Student: The target is a PID domain-containing protein from Digenea: MKDEIIYRHSLYVGSFPVDEQDNVCRAQKVQKELESLRCFTRSKSVIVCVSISGIKICSDDLKIVYMAHALRRISYATCDAVHKQVAFLAREPSGFGNLQYCHVFVTESPCDVSSQCMSFYFLNKASSIVIHSHNS

The starting binder is a nanobody: EVQLVESGGGVVQPGGSLRLSCAASGFLGFFDIDSWVRQAPGKGPEWVSSIFVEFGSKYYADSVKGRFTISRDNSKNTLYLQMNSLRPEDTALYYCARESMSSGSPSYKSSQGTLVTVSS

Folding the sequences together gives this model.
Amino acid sequence: MKDEIIYRHSLYVGSFPVDEQDNVCRAQKVQKELESLRCFTRSKSVIVCVSISGIKICSDDLKIVYMAHALRRISYATCDAVHKQVAFLAREPSGFGNLQYCHVFVTESPCDVSSQCMSFYFLNKASSIVIHSHNS
Amino acid sequence: EVQLVESGGGVVQPGGSLRLSCAASGFLGFFDIDSWVRQAPGKGPEWVSSIFVEFGSKYYADSVKGRFTISRDNSKNTLYLQMNSLRPEDTALYYCARESMSSGSPSYKSSQGTLVTVSS
């Protein structure tokens, strides 16, 4: 049970940089950019894998890992059931300044957002991840 | 492994323009993000601009917004920075970087840098 991996099919719709360290200013910038991504033109089908190791973004057949982020590099996650958006903010290995990238996903249904959000809350116990949920 | 080589630095008068290029060798991944970073003498690195390689989304630091334009030619695997209306404050070592995510671990590769000097 402690080694459980939660899998969710999603559409990856983009990433954007965030260079704010203040949690309030960072959340505001993230929400502004998420609004602009609701009208996306390109997407990629992925499986979002959440475990105690962190978050992995994989191909639909799980054979390719596109991204992998250890929990210690994830600082913020947000869920929006109305817009079916799920996103998380991760530090890059380079460490130049406070630059991080927010990776944004759209789920197939609002119920999938709730499931994904619960997986993020499960991780919150072992890390300093700030969770921001927008349920209608 | 990705290798990054930049060029195009030099000396230019205030108000002038300069175009930097960064040629990459190696694989171009769908999730890759290319960036320009600068470091002025005696200061830490400052993020300048990023482009999402496949999606083409572009982002700029406030200090350069409206003056600098990032672009890519994916067929040549080459990143560009068009710098207009240059100011003495833009004097720095400019280098390009790629954040590669296609191999299952985030990684960061950077070039050595090219000097841009803006002086009267």

Where is the binding site?

Tutor: It spans target strand residues Y12 to P17, K44, Y66 to H69, Y101 and H103, helix residues including E33, S36 and L37, and loop residues such as R42, E92, S94 and F96. Numbering runs sequentially along each chain, without an antibody scheme. Every structure and outcome here is computed rather than measured.

Student: Does the binder mutation I33T weaken or strengthen its grip?

Tutor: It weakens the predicted grip, so the starting design remains the running best. Neither version is placed reliably on the target, so contacts cannot explain the difference.

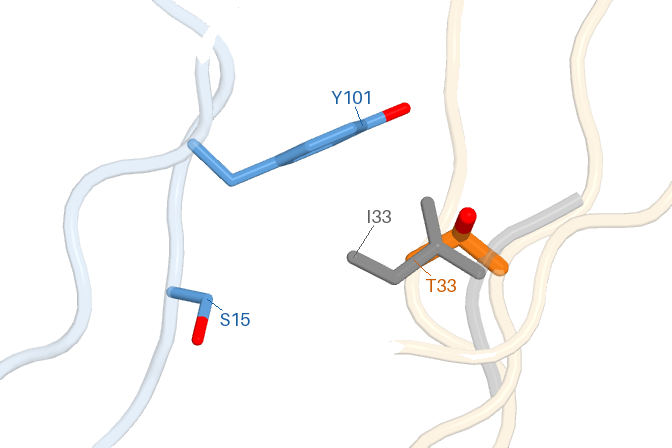
Binder mutation I33T, with the old side chain gray, the new one orange, and target S15 and Y101 blue. These views use one predicted model apiece and draw its polar contacts as dashes; the text goes by what most predictions agree on, which may be fewer bonds.

Student: How do S57R and M101F together affect the bound state?

Tutor: The modelled bound state is stabilised, and both are carried forward. The binder now has a defined position. Its R57 forms a salt bridge with target E33, hydrogen-bonds to S36 and rests against L37, while its F101 nestles against target M67, Y101 and H103. A long cation suits the acidic spot and a ring suits the largely aromatic patch, but neither mutation can take sole credit.

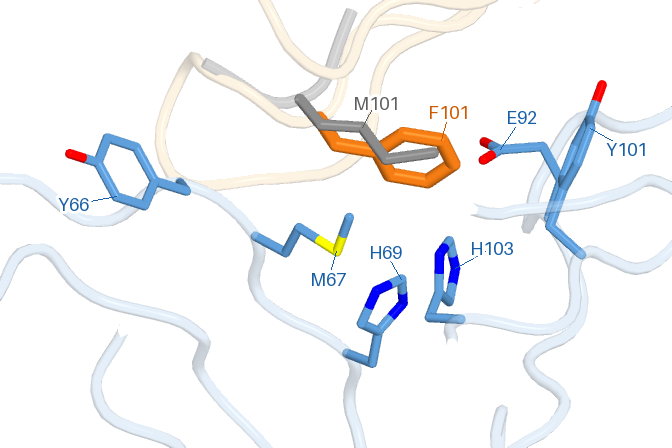
M101F with target M67, Y101, H103 and their neighbours.

Student: True or false: F31L with Y59R boosts affinity.

Tutor: False; predicted affinity falls sharply. Binder F31 lies against target Y12, K44, Y66 and M67, while binder Y59 contacts F16 and P17 and hydrogen-bonds to E33. The candidate has no reliable placement, and losing either ring could be responsible.

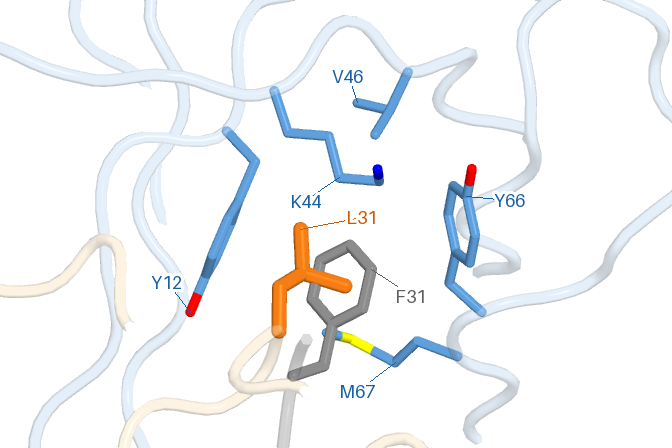
F31L with target Y12, K44, Y66 and M67.

Student: Is R57Q tighter or looser than the running best?

Tutor: Much looser, by prediction, with no dependable binding arrangement. Glutamine can hydrogen-bond, but it is shorter than arginine and cannot make the salt bridge with target E33, which may explain the loss.

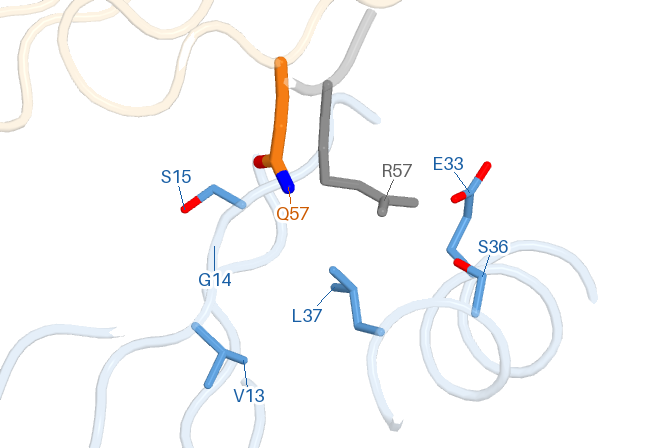
R57Q with target E33, S36 and L37.

Student: Would you tag L28S as better, worse or a tie?

Tutor: Worse in the predictions. Binder L28 has no consistent target contact, yet with serine the docking becomes uncertain. Leucine might support its own loop, but the contacts offer no explanation.

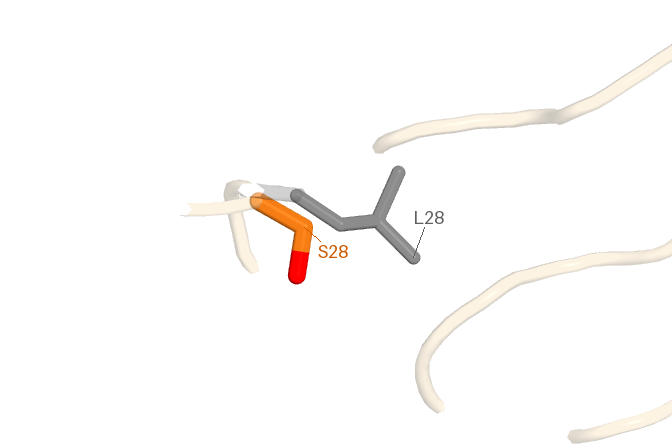
L28S, with no target residue near enough to draw.

Student: Does S107G weaken or strengthen the grip?

Tutor: It strengthens the predicted grip and joins the running best. Neither residue touches the target steadily here, although binder F101 gains a contact with target S15. Glycine's backbone freedom may let the loop settle more comfortably.

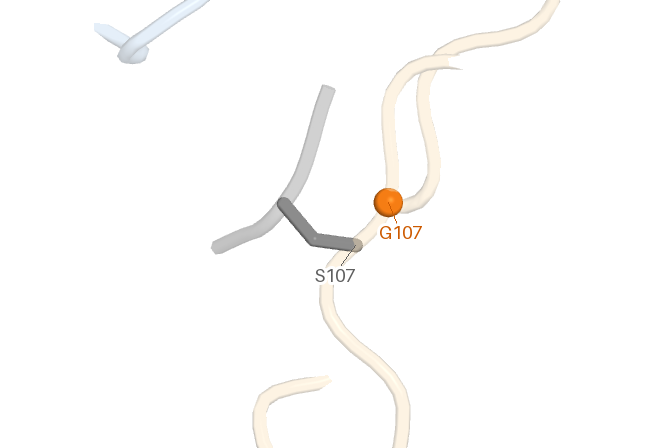
S107G, with no target residue within drawing range.

Student: What does S35P do to the bound state?

Tutor: It greatly destabilises the modelled complex. Both residues only graze target Y101, but other contacts shift. Binder W47 loses target D19, binder F52 trades Y12 for S15, and binder F101 trades S15 for H69. Proline, rigid and lacking a backbone NH, may distort the supporting strand.

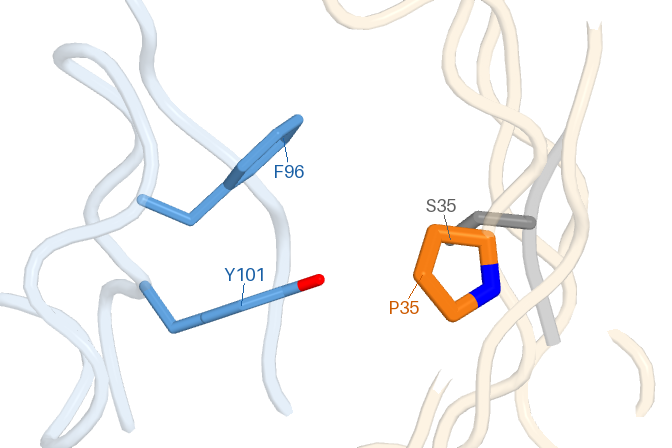
S35P with target F96 and Y101.

Student: True or false: Y108S raises affinity.

Tutor: False; predicted affinity stays about level, and Y108 is retained. Its ring lies along target S94, G95 and F96, whereas serine makes a backbone hydrogen bond with S94. That packing seems dispensable, or the new bond offsets its loss.

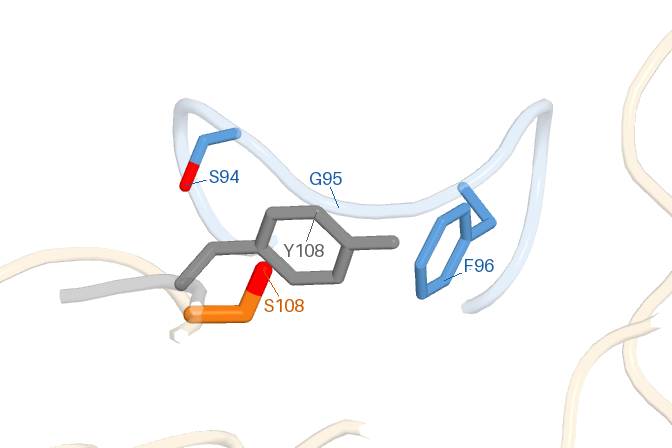
Y108S with target S94, G95 and F96.

Student: Is the R57N candidate tighter or looser?

Tutor: Far looser, as computed. In the current running best, R57's only steady contact is with target L37, yet asparagine leaves the binder without a clear position. This suggests that arginine's reach matters, beyond any salt bridge.

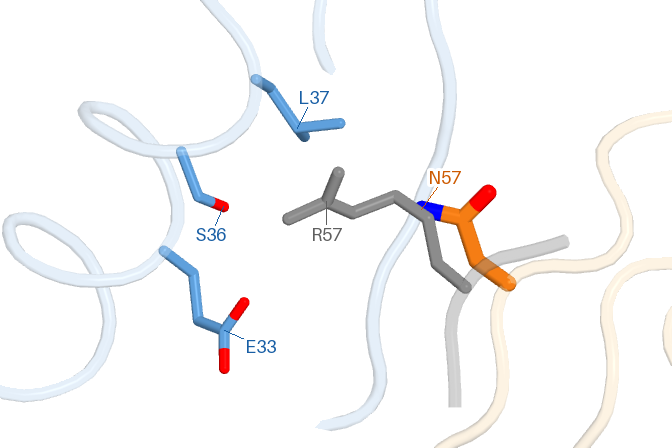
R57N with target E33, S36 and L37.

Student: Better, worse or a tie for F31S?

Tutor: Far worse, the predictions say. A small polar serine presumably cannot replace the ring against target Y12, K44, Y66 and M67, and reliable docking is lost. This time the effect traces to binder position 31 alone.

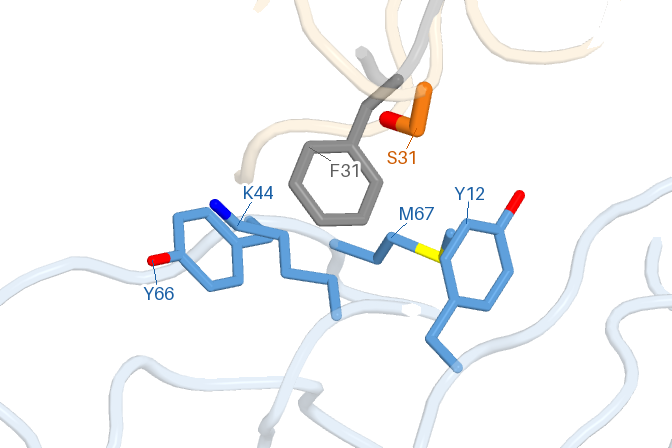
F31S with target Y12, K44, Y66 and M67.

Student: Do F55W and G104M together weaken or strengthen the grip?

Tutor: They greatly weaken the predicted grip. Binder F55 covers target V13, G14, R42 and S43, and binder G104 just brushes V65. The candidate finds no convincing fit. Both mutations add bulk, so crowding is plausible, but their effects cannot be separated.

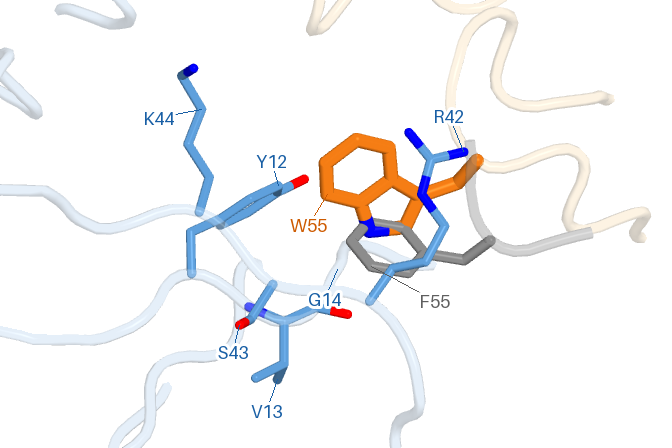
F55W with target V13, G14, R42 and S43.

Student: How would you characterise the impact of F101H?

Tutor: The computed bound state is strongly destabilised. Binder F101 touches target S15, M67, E92, Y101 and H103, whereas histidine keeps only M67. Elsewhere, binder S50 gains a hydrogen bond to target Y101, binder F52 shifts from Y12 to S15 and Y101, and binder Y59 stops packing against E33. The patch appears to prefer the larger, less polar ring.

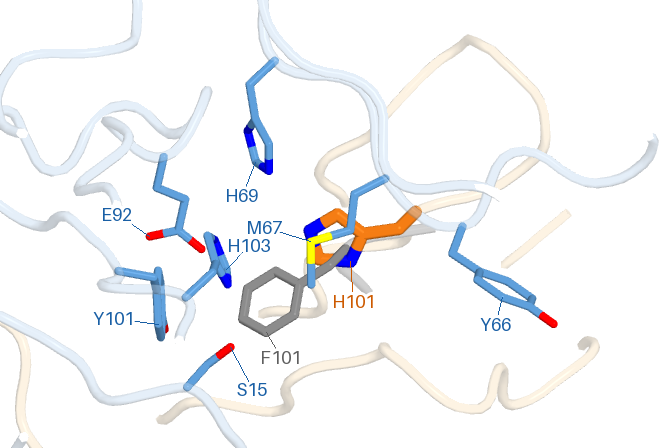
F101H with target S15, M67, E92, Y101 and H103.

Student: True or false: R57M with S103Y improves affinity.

Tutor: False; expected affinity drops steeply, and the placement becomes unreliable. Beforehand, binder R57 leans on target L37, while binder S103 touches A68 and shares a backbone hydrogen bond with Y66. Losing the charge or crowding that backbone pairing could each be the cause.

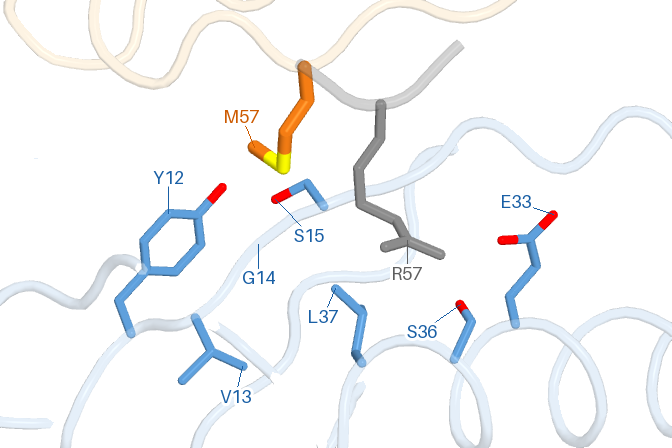
R57M with target E33, S36 and L37.

Student: Does I33G give a tighter or looser binder?

Tutor: A much looser one is predicted, with no settled position. Binder I33 sits against target Y101, and glycine removes that side chain and may also loosen the backbone.

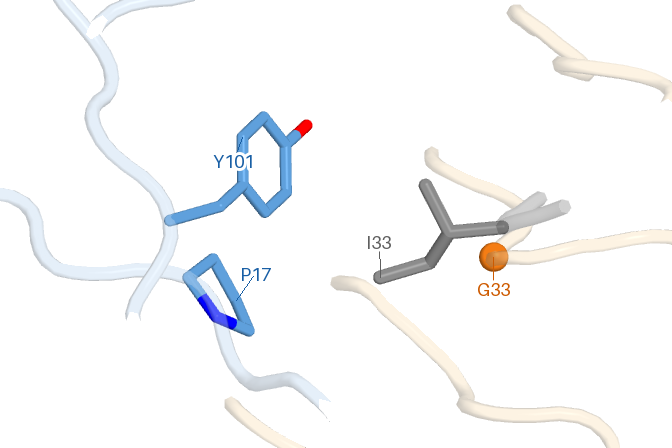
I33G laid onto the earlier design's pose, with target P17 and Y101.

Student: Which tag fits F30R: better, worse or tie?

Tutor: Worse, by a large predicted margin. Binder F30 rests on target Y12 and K44, and with arginine no trustworthy arrangement emerges. Replacing a ring with a positive charge beside a lysine is probably unfavourable.

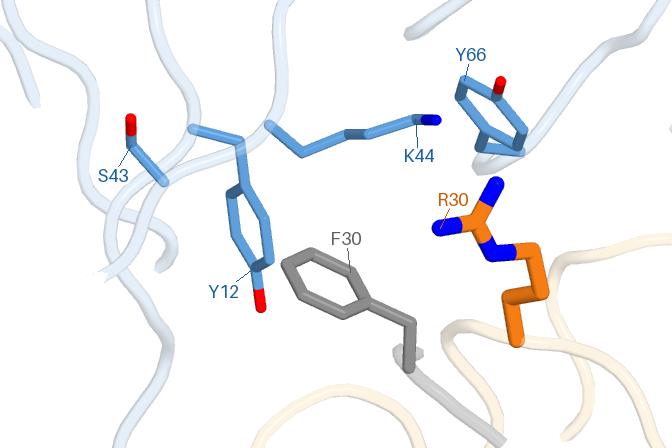
F30R with target Y12, S43, K44 and Y66.

Student: Does F52M weaken or strengthen the grip?

Tutor: It greatly strengthens the predicted grip, giving a new running best. Methionine keeps the contacts with target Y12 and G14 and adds S15, perhaps because a flexible chain follows this strand better than a ring. Binder F101 gains a backbone-to-backbone hydrogen bond with target A68, and the backbone of binder G107 bonds to S94, while binder Y108 leaves S94 and F96.

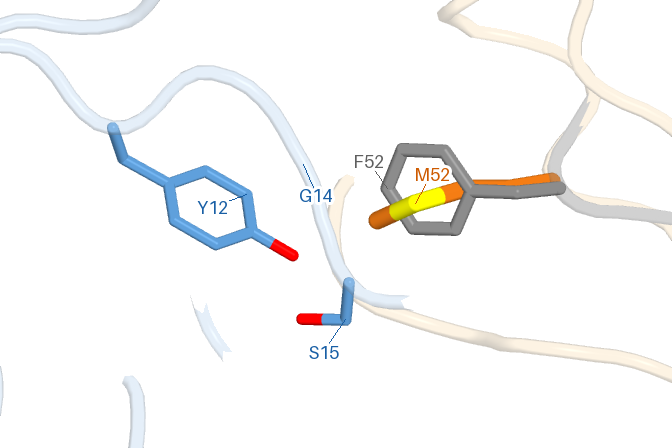
F52M with target Y12, G14 and S15.

Student: Which design is best overall?

Tutor: The one carrying F52M, S57R, M101F and S107G, which is predicted to bind far better than the start, through a confidently modelled interface: EVQLVESGGGVVQPGGSLRLSCAASGFLGFFDIDSWVRQAPGKGPEWVSSIMVEFGRKYYADSVKGRFTISRDNSKNTLYLQMNSLRPEDTALYYCARESFSSGSPGYKSSQGTLVTVSS

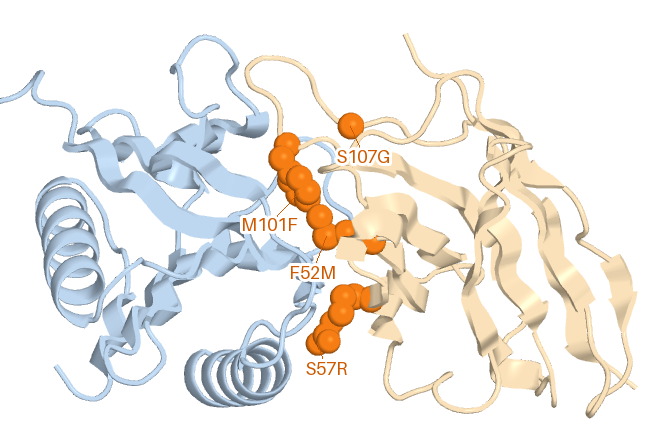
The final complex, with the target pale blue, the binder pale orange and side chains that differ from the start as orange spheres.

Student: What does this target want from a binder?

Tutor: The predictions favour phenylalanines at binder positions 30 and 31 against target Y12 and K44, and another at 101 against target M67, Y101 and H103. They favour arginine at 57 reaching the target's E33 to L37 helix, flexible methionine at 52 along its Y12 to S15 strand, hydrophobic isoleucine at 33 and glycine at 107. Binder F55 and Y59 also supply aromatic contacts, though neither is mutated alone.

They disfavour small or polar replacements at binder positions 31, 33 and 101, arginine at 30, shorter neutral residues at 57, proline at 35 and serine at 28.